Side-chain changes in a nanobody against a Halomonas antitoxin-domain protein

The target is the antitoxin Xre/MbcA/ParS-like toxin-binding domain-containing protein from a Halomonas species.

Target sequence: MSISARKAVINSGEWLSAAQITELADPSASDPSAQPNRWKKKGQIFAIKHNGVNYYPGFALDSTAGYRPLKAVKEIIDIFKSTKGSWEMAFWFQSSNSWLGGLKPQNLLANDAQSVIFAARKEVEEIVHG

Starting nanobody, numbered sequentially along its chain: QVQLVESGGGLVQAGGSLRLSCAASGRTFRPYVMAWFRQAPGKEREFVAAVFLGSPIGYADSVKGRFTISRDNAKNTVFLQMNSLKPEDTAVYYCAAGLSPIGARNPDNVDYWGQGTQVTVSS

Structure prediction before any mutation:
């Protein structure tokens, strides 16, 4: 993925370190990276790696449920698993999407997860058949 | 009501020092990246320095080695120690808070801005 596309992702939203997520969810945790790293290993969230550090998408976390990943994120990761790396997935989330009427997937994820899942399936269809 | 209030600006001779403070109130800022930006007349607002949990995470190249950002999380206060000041450092300095460490240099990622404090460096 190009340098300019990576800059667009960086500038598009809240990309949180594991320490930030721990502070938001449970400031008493003894290992700040423990929960986000576990979620990532289980495929419940994804991270972009920048200068050797993992950053997690704030738009994929549920602030009303202790900053745990939104349930739809696992399904979207599974949909993209063979076609997009983490940076390409991040770019998809911040891009205007025609299946969403020009809206960005990241802005609909919390309130209309099914539309975002549908758009993700259409994205993979276009890649496979294109 | 969330507020970021800067203080410590003023007029100083080239080569001198100033220490800026930013008092944050109205919510916890511990999970936030705190930053300083500055804006000279006729120029765009530019990044100066950022800190998370007391560790600096970046400086603008133009200030490296001269400016030090620090933070007191218990007091919800951020500081900018400015040494070896130059006339080119003349600007309004803004305290900023946002959640994106890797996007901290972009003012569009700032969630809260202070009102600014003027720093004027005379030759």
């Amino acid at each position: 993925m190009s340098i300019s596309a990576r800059k667009a992702v960086i500038n598009s939203g809240e990309w949180l370190s594991a320490a930030q997520i721990t502070e938001l969810a449970d400031p008493s945790a003894s290992d700040p990276s423990a929960q986000p790293n576990r979620w990532k290993k289980k495929g419940q969230i994804f991270a972009i790696k920048h200068n050797g550090v993992n950053y997690y998408p704030g738009f994929a976390l549920d602030s009303t449920a202790g900053y745990r990943p939104l349930k739809a994120v696992k399904e979207i990761i599974d949909i993209f698993k063979s076609t997009k790396g983490s940076w390409e997935m991040a770019f998809w989330f911040q891009s205007s999407n025609s299946w969403l009427g020009g809206l960005k997937p990241q802005n609909l994820l919390a309130n209309d997860a099914q539309s975002v899942i549908f758009a993700a399936r259409k994205e993979v269809e276009e890649i496979v058949h294109g | 009501q969330v507020q970021l209030v800067e203080s410590g600006g003023g007029l100083v001779q080239a080569g001198g020092s100033l220490r800026l403070s930013c008092a944050a109130s109205g919510r916890t800022f511990r999970p936030y990246v705190m930053a300083w930006f500055r804006q000279a007349p006729g120029k765009e607002r530019e990044f100066v320095a950022a800190v998370f949990l007391g560790s600096p995470i970046g400086y603008a190249d133009s200030v490296k080695g001269r400016f030090t950002i620090s933070r007191d999380n218990a007091k919800n206060t951020v500081f900018l120690q400015m040494n070896s000041l130059k006339p080119e450092d003349t600007a309004v300095y803004y305290c900023a808070a946002g959640l994106s460490p890797i996007g901290a240099r972009n003012p569009d990622n700032v969630d809260y801005w202070g009102q600014g404090t003027q720093v004027t460096v005379s030759s």

Every structure and every effect on binding described here is predicted by computation, and none is measured.

(1) P31A+N109R underperforms in silico against the starting design, which remains the reference. In that design, binder Pro31 in CDR1 rests on target Leu24 and hydrogen-bonds through its backbone to target Gln20, while binder Asn109 in CDR3 only grazes the surface. The variant cannot be placed reliably on the target, and the effects of the two changes cannot be separated.

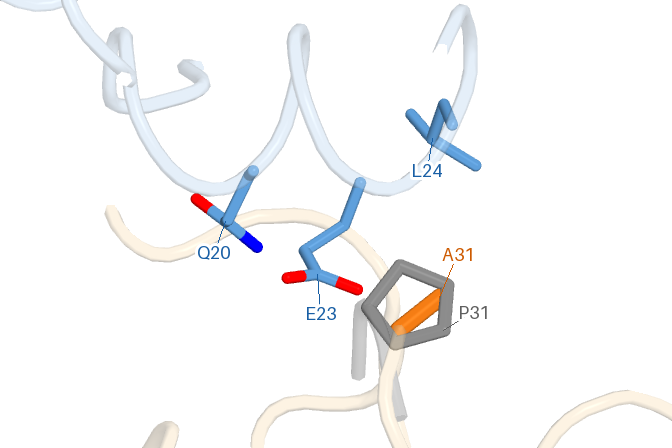
P31A is laid onto the reference pose near target Gln20, Glu23 and Leu24, with the old side chain gray, the new one orange and target residues blue. The close-ups each come from a single predicted structure, whose polar contacts are dashed; the text goes by what most predictions agree on, which may be fewer bonds.

(2) L99F+I102T is predicted to weaken binding and is discarded. In CDR3 of the reference, Leu99 lies against target Glu14, and Ile102 sits among target Ile10, Trp15, His50 and Tyr55. The smaller, polar threonine may suit this largely hydrophobic patch poorly, but the variant has no dependable pose and Phe99 could also contribute.

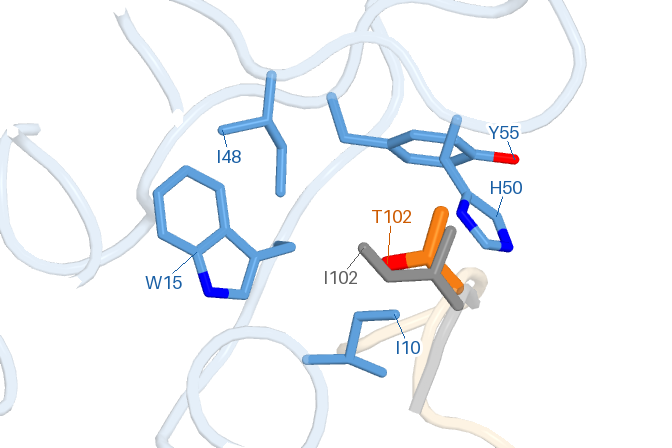
I102T is overlaid on the reference pose among target Ile10, Trp15, His50 and Tyr55.

(3) F52L is predicted to be harmful, so the reference stands. Binder Phe52 in CDR2 contacts target Ala19 and Gln20, and with leucine the binding geometry becomes uncertain. In this background, the broad ring may give support against the target helix that leucine cannot.

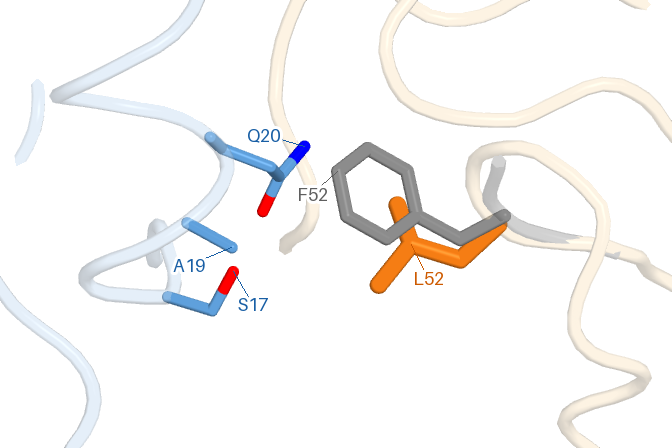
F52L is superimposed on the reference pose beside target Ser17, Ala19 and Gln20.

(4) R105D outperforms the starting design in silico and becomes the reference. Neither arginine nor aspartate at this CDR3 position holds a lasting contact with the target, so the contacts do not explain the gain. The charge reversal might act through loop conformation or longer-range electrostatics.

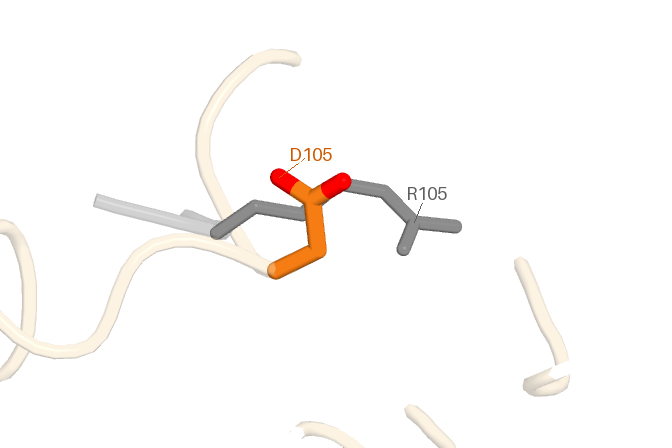
R105D is shown with no target residue close enough to be drawn.

(5) P31V underperforms in silico and is not kept. Like proline, binder Val31 touches target Glu23 and Leu24 and forms the backbone hydrogen bond to Gln20. Elsewhere, binder Ser100 gains a hydrogen bond to the backbone of target Trp15, while binder Phe52 loses contact with target Ala19. Since the local contacts survive, proline's advantage may lie in its restraint of the CDR1 backbone.

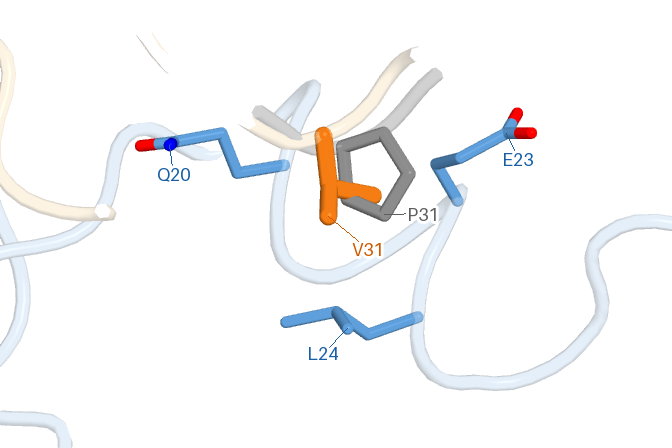
P31V appears beside target Gln20, Glu23 and Leu24.

(6) F52L+L99W+I102L is predicted to strengthen binding, and all three changes are carried forward. Binder Trp99 keeps the backbone hydrogen bond to target Gln20 but lies against Leu16 and Leu24 in place of Glu14, plausibly a good setting for a large, mostly nonpolar ring. Binder Leu102 retains the partners of isoleucine, and Leu52 touches only target Gln20, with binder Leu53 taking up Ala19. Binder Ser100 gains contact with target Gly13 and a hydrogen bond to the Trp15 backbone. Binder Asn106 loses its hydrogen bond to target Asn11, and the like-charge approach of binder Asp111 to target Glu14 disappears. No single change can be credited, and given step 3, Leu52 may simply be offset by its companions.

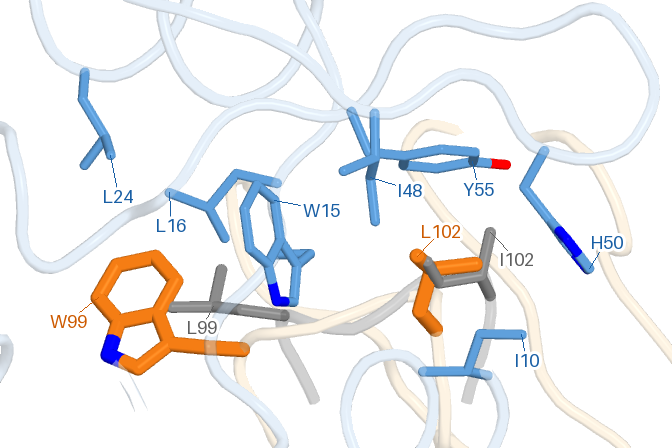
I102L and L99W are shown with target Ile10, Trp15, Leu16, Leu24, His50 and Tyr55.

(7) G58D+N106R is predicted to be helpful and gives the new reference. Binder Arg106 in CDR3 settles against target Asn11, which asparagine only brushed, perhaps because the longer chain spans the gap. Position 58 in CDR2 has no persistent target contact before or after, although an indirect contribution remains possible.

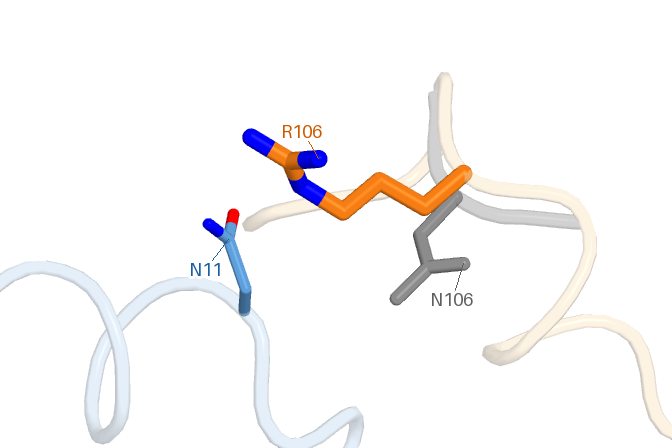
N106R appears next to target Asn11.

(8) L52V+P101M+L102R underperforms by a wide margin in silico and is dropped. In the reference, binder Leu52 meets target Gln20, Pro101 meets target Tyr55, and Leu102 occupies the hydrophobic patch. No reliable complex emerges. A shorter side chain at 52, a looser backbone at 101 and a charge at 102 are all possible causes.

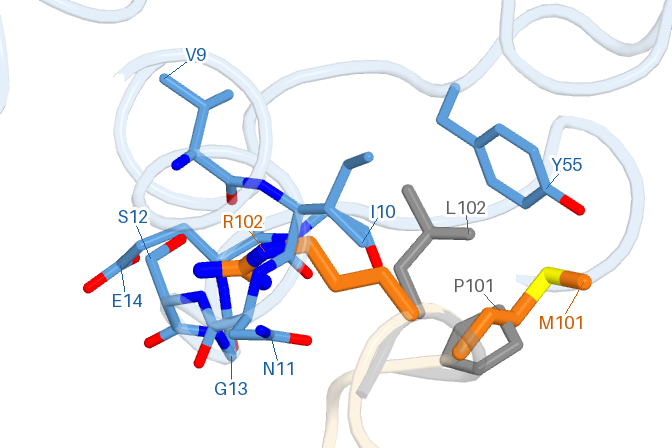
L102R and P101M are laid onto the reference pose near target Ile10, Trp15 and Tyr55.

(9) S100G is predicted to weaken binding greatly, and serine stays. Binder Ser100 fits against target Gly13 and Trp15 and hydrogen-bonds to the Trp15 backbone. With glycine, the nanobody adopts a different pose in which the backbone at 100 bonds to target Gln20. The missing hydroxyl and added flexibility may together unseat CDR3.

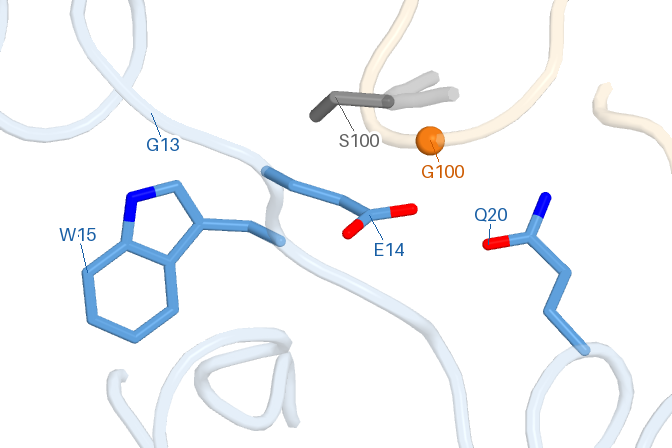
S100G is shown with target Gly13, Glu14, Trp15 and Gln20.

(10) With R106L+D111L, the design outperforms the reference in silico and replaces it. Binder Leu106 lies against target Asn11 as arginine did, suggesting that this contact needs no positive charge. Position 111 in CDR3 has no stable target partner in either design, so the contacts leave the gain unexplained.

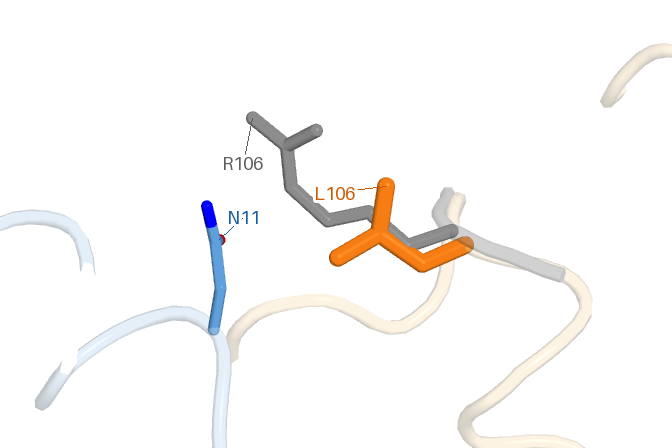
R106L appears beside target Asn11.

(11) L53F+S100I is predicted to be very harmful and is set aside. Binder Leu53 normally contacts target Ala19 and Glu23, but the variant has no trustworthy placement. Isoleucine at 100 adds bulk and lacks a hydroxyl to offer the backbone of target Trp15, a likely cost, although the larger ring at 53 may also matter.

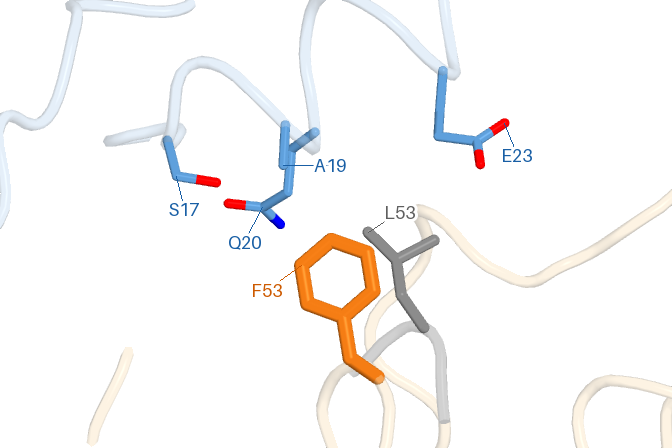
L53F is shown near target Ser17, Ala19, Gln20 and Glu23.

(12) L106F underperforms severely in silico, so leucine is retained. Binder Phe106 gives up target Asn11 and reaches Ile10 and His50, both partners of binder Leu102 in the reference. The ring may therefore compete for a surface that is already occupied, which would explain why new hydrophobic contact brings no benefit.

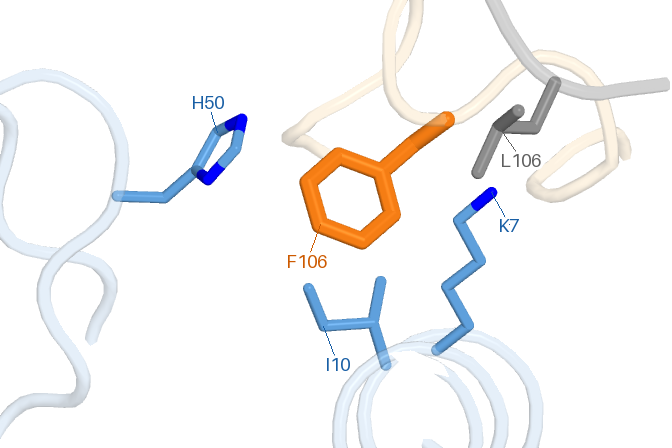
L106F is shown near target Lys7, Ile10 and His50, with the old binder laid onto the new pose.

(13) For R30K+S100P, the prediction is much weaker binding, and neither change is kept. Binder Arg30 in CDR1 lies along target Glu23 and forms a salt bridge with it. Lysine preserves the charge, whereas proline at 100 removes the hydroxyl and constrains the backbone. Proline thus seems the more disruptive, but the pose is unresolved and neither change is isolated.

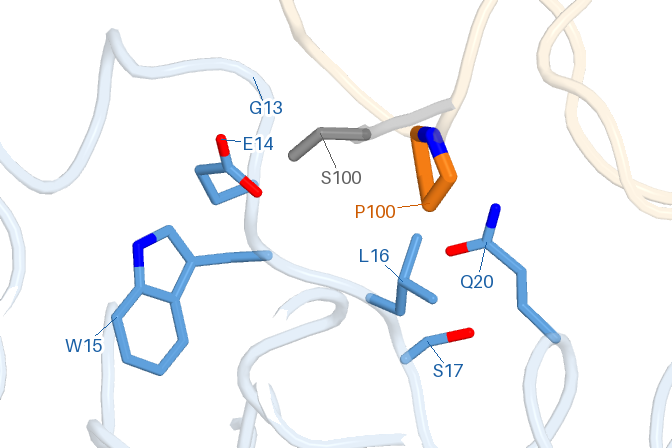
S100P is overlaid on the reference pose near target Gly13, Trp15 and Gln20.

(14) L102R is predicted to be highly harmful and is rejected. Binder Leu102 nestles against target Ile10, His50 and Tyr55, and arginine alone is enough to leave the nanobody without a credible pose. A long, charged side chain is probably costly to bury here, which may also contribute to step 8.

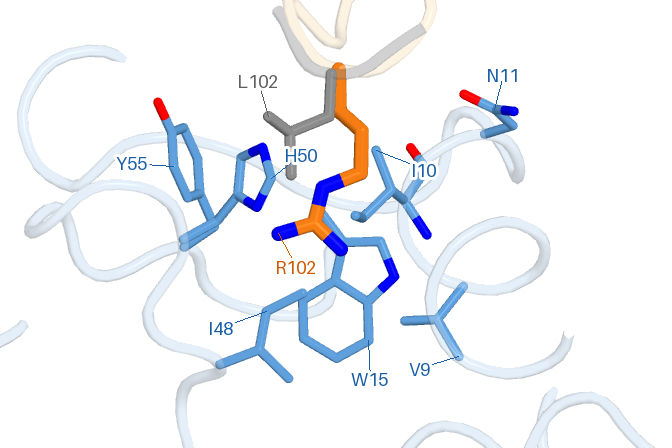
L102R is superimposed on the reference pose among target Ile10, Trp15, His50 and Tyr55.

(15) S100G+N109R greatly underperforms in silico, leaving the reference unchanged. Both binder residues hydrogen-bond to the target backbone in the reference, Ser100 at Trp15 and Asn109 now at Asn11. The variant's placement is uncertain. Glycine could account for the loss by itself, as in step 9, so little follows about Arg109.

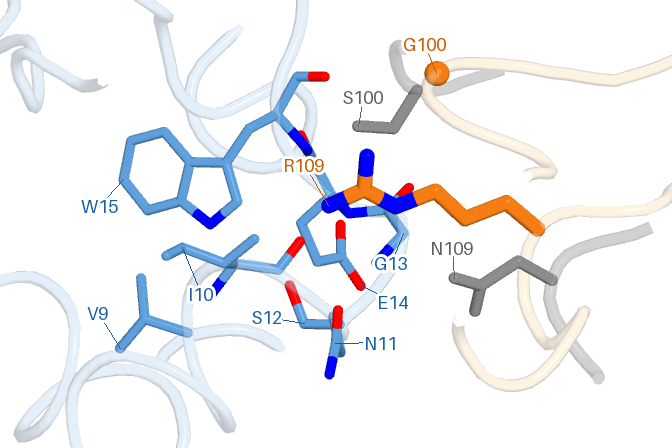
N109R and S100G are laid onto the reference pose near target Asn11, Gly13 and Trp15.

(16) P101R+L106M is predicted to weaken binding sharply and is not adopted. Binder Pro101 and Leu106 ordinarily touch target Tyr55 and Asn11, respectively, and no dependable pose shows what replaces those contacts. Methionine resembles leucine, so suspicion falls more on exchanging a rigid ring for a flexible, charged chain, though this step cannot establish that.

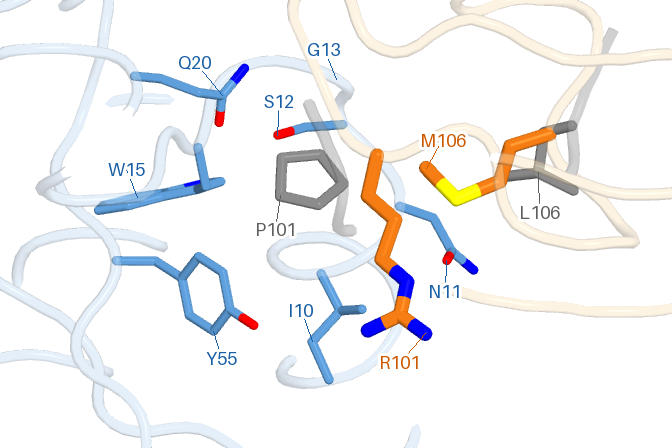
P101R and L106M are overlaid on the reference pose near target Asn11, Trp15 and Tyr55.

(17) L53P is predicted to be strongly harmful, and the reference holds. Binder Pro53 contacts target Gln20 in place of Ala19 and Glu23, while binder Leu52 loses its own contact with Gln20. Proline may reshape CDR2 as well as shortening its reach along the target helix.

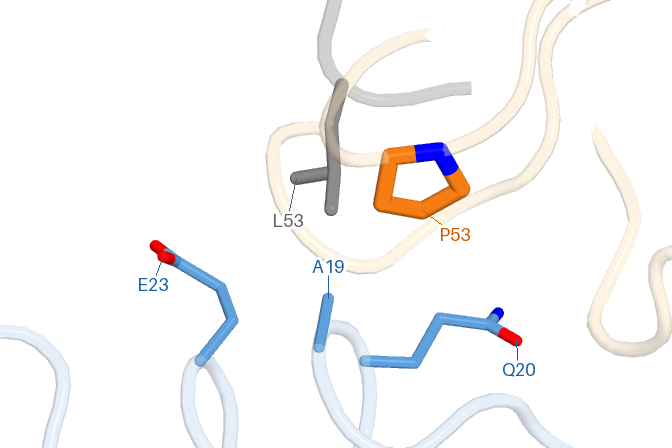
L53P appears with target Ala19, Gln20 and Glu23.

(18) L52F+L102I+V110A underperforms heavily in silico and is discarded. Two changes restore the binder's starting residues opposite target Gln20 and the hydrophobic patch, and the third trims binder Val110, which has no regular target contact. No convincing pose results. The original residues may fit poorly alongside later changes, or Val110 may support CDR3 internally.

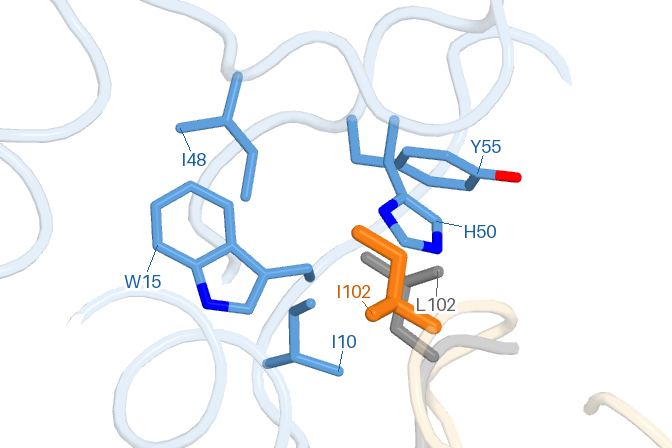
L102I is shown among target Ile10, Trp15, Ile48, His50 and Tyr55.

The best design overall is that of step 10, which carries F52L+G58D+L99W+I102L+R105D+N106L+D111L. It far outperforms the starting design in silico, and its interface is predicted with confidence.

Final sequence: QVQLVESGGGLVQAGGSLRLSCAASGRTFRPYVMAWFRQAPGKEREFVAAVLLGSPIDYADSVKGRFTISRDNAKNTVFLQMNSLKPEDTAVYYCAAGWSPLGADLPDNVLYWGQGTQVTVSS

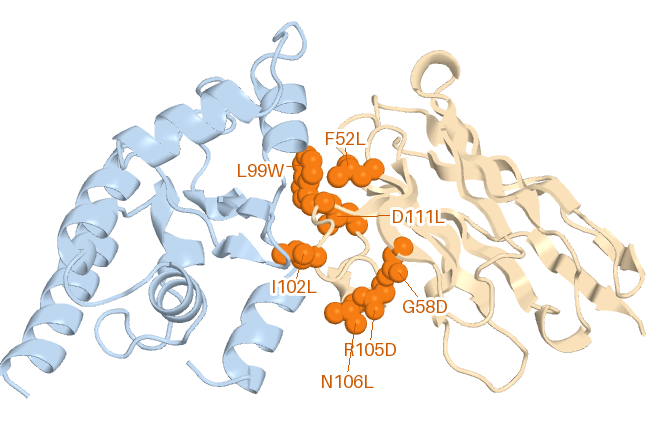
The whole final complex is shown with the target pale blue, the binder pale orange and the side chains that differ from the start as orange spheres.

The predictions favor an interface built around binder positions 99 to 102. Leucine at 102 suits the patch formed by target Ile10, His50 and Tyr55, and the small, polar Ser100 bonds to the backbone of target Trp15. A large aromatic residue at 99 covers target Leu16 and Leu24, and proline at 101 meets target Tyr55, although both preferences rest on combined changes. Nearby, target Asn11 accepts a nonaromatic chain such as binder Leu106, and its backbone hydrogen-bonds to binder Asn109.

Along the target helix bearing Ala19, Gln20, Glu23 and Leu24, the favored binder presents a rigid Pro31 and an aliphatic Leu53, and retains the salt bridge from its Arg30 to target Glu23. Leucine at 52 is supported only in combination with other changes. Away from direct contact, aspartate is preferred to arginine at 105.

The changes to avoid, on the clearest computed evidence, are arginine at 102, glycine at 100, phenylalanine at 106 and proline at 53, with a smaller penalty for valine at 31.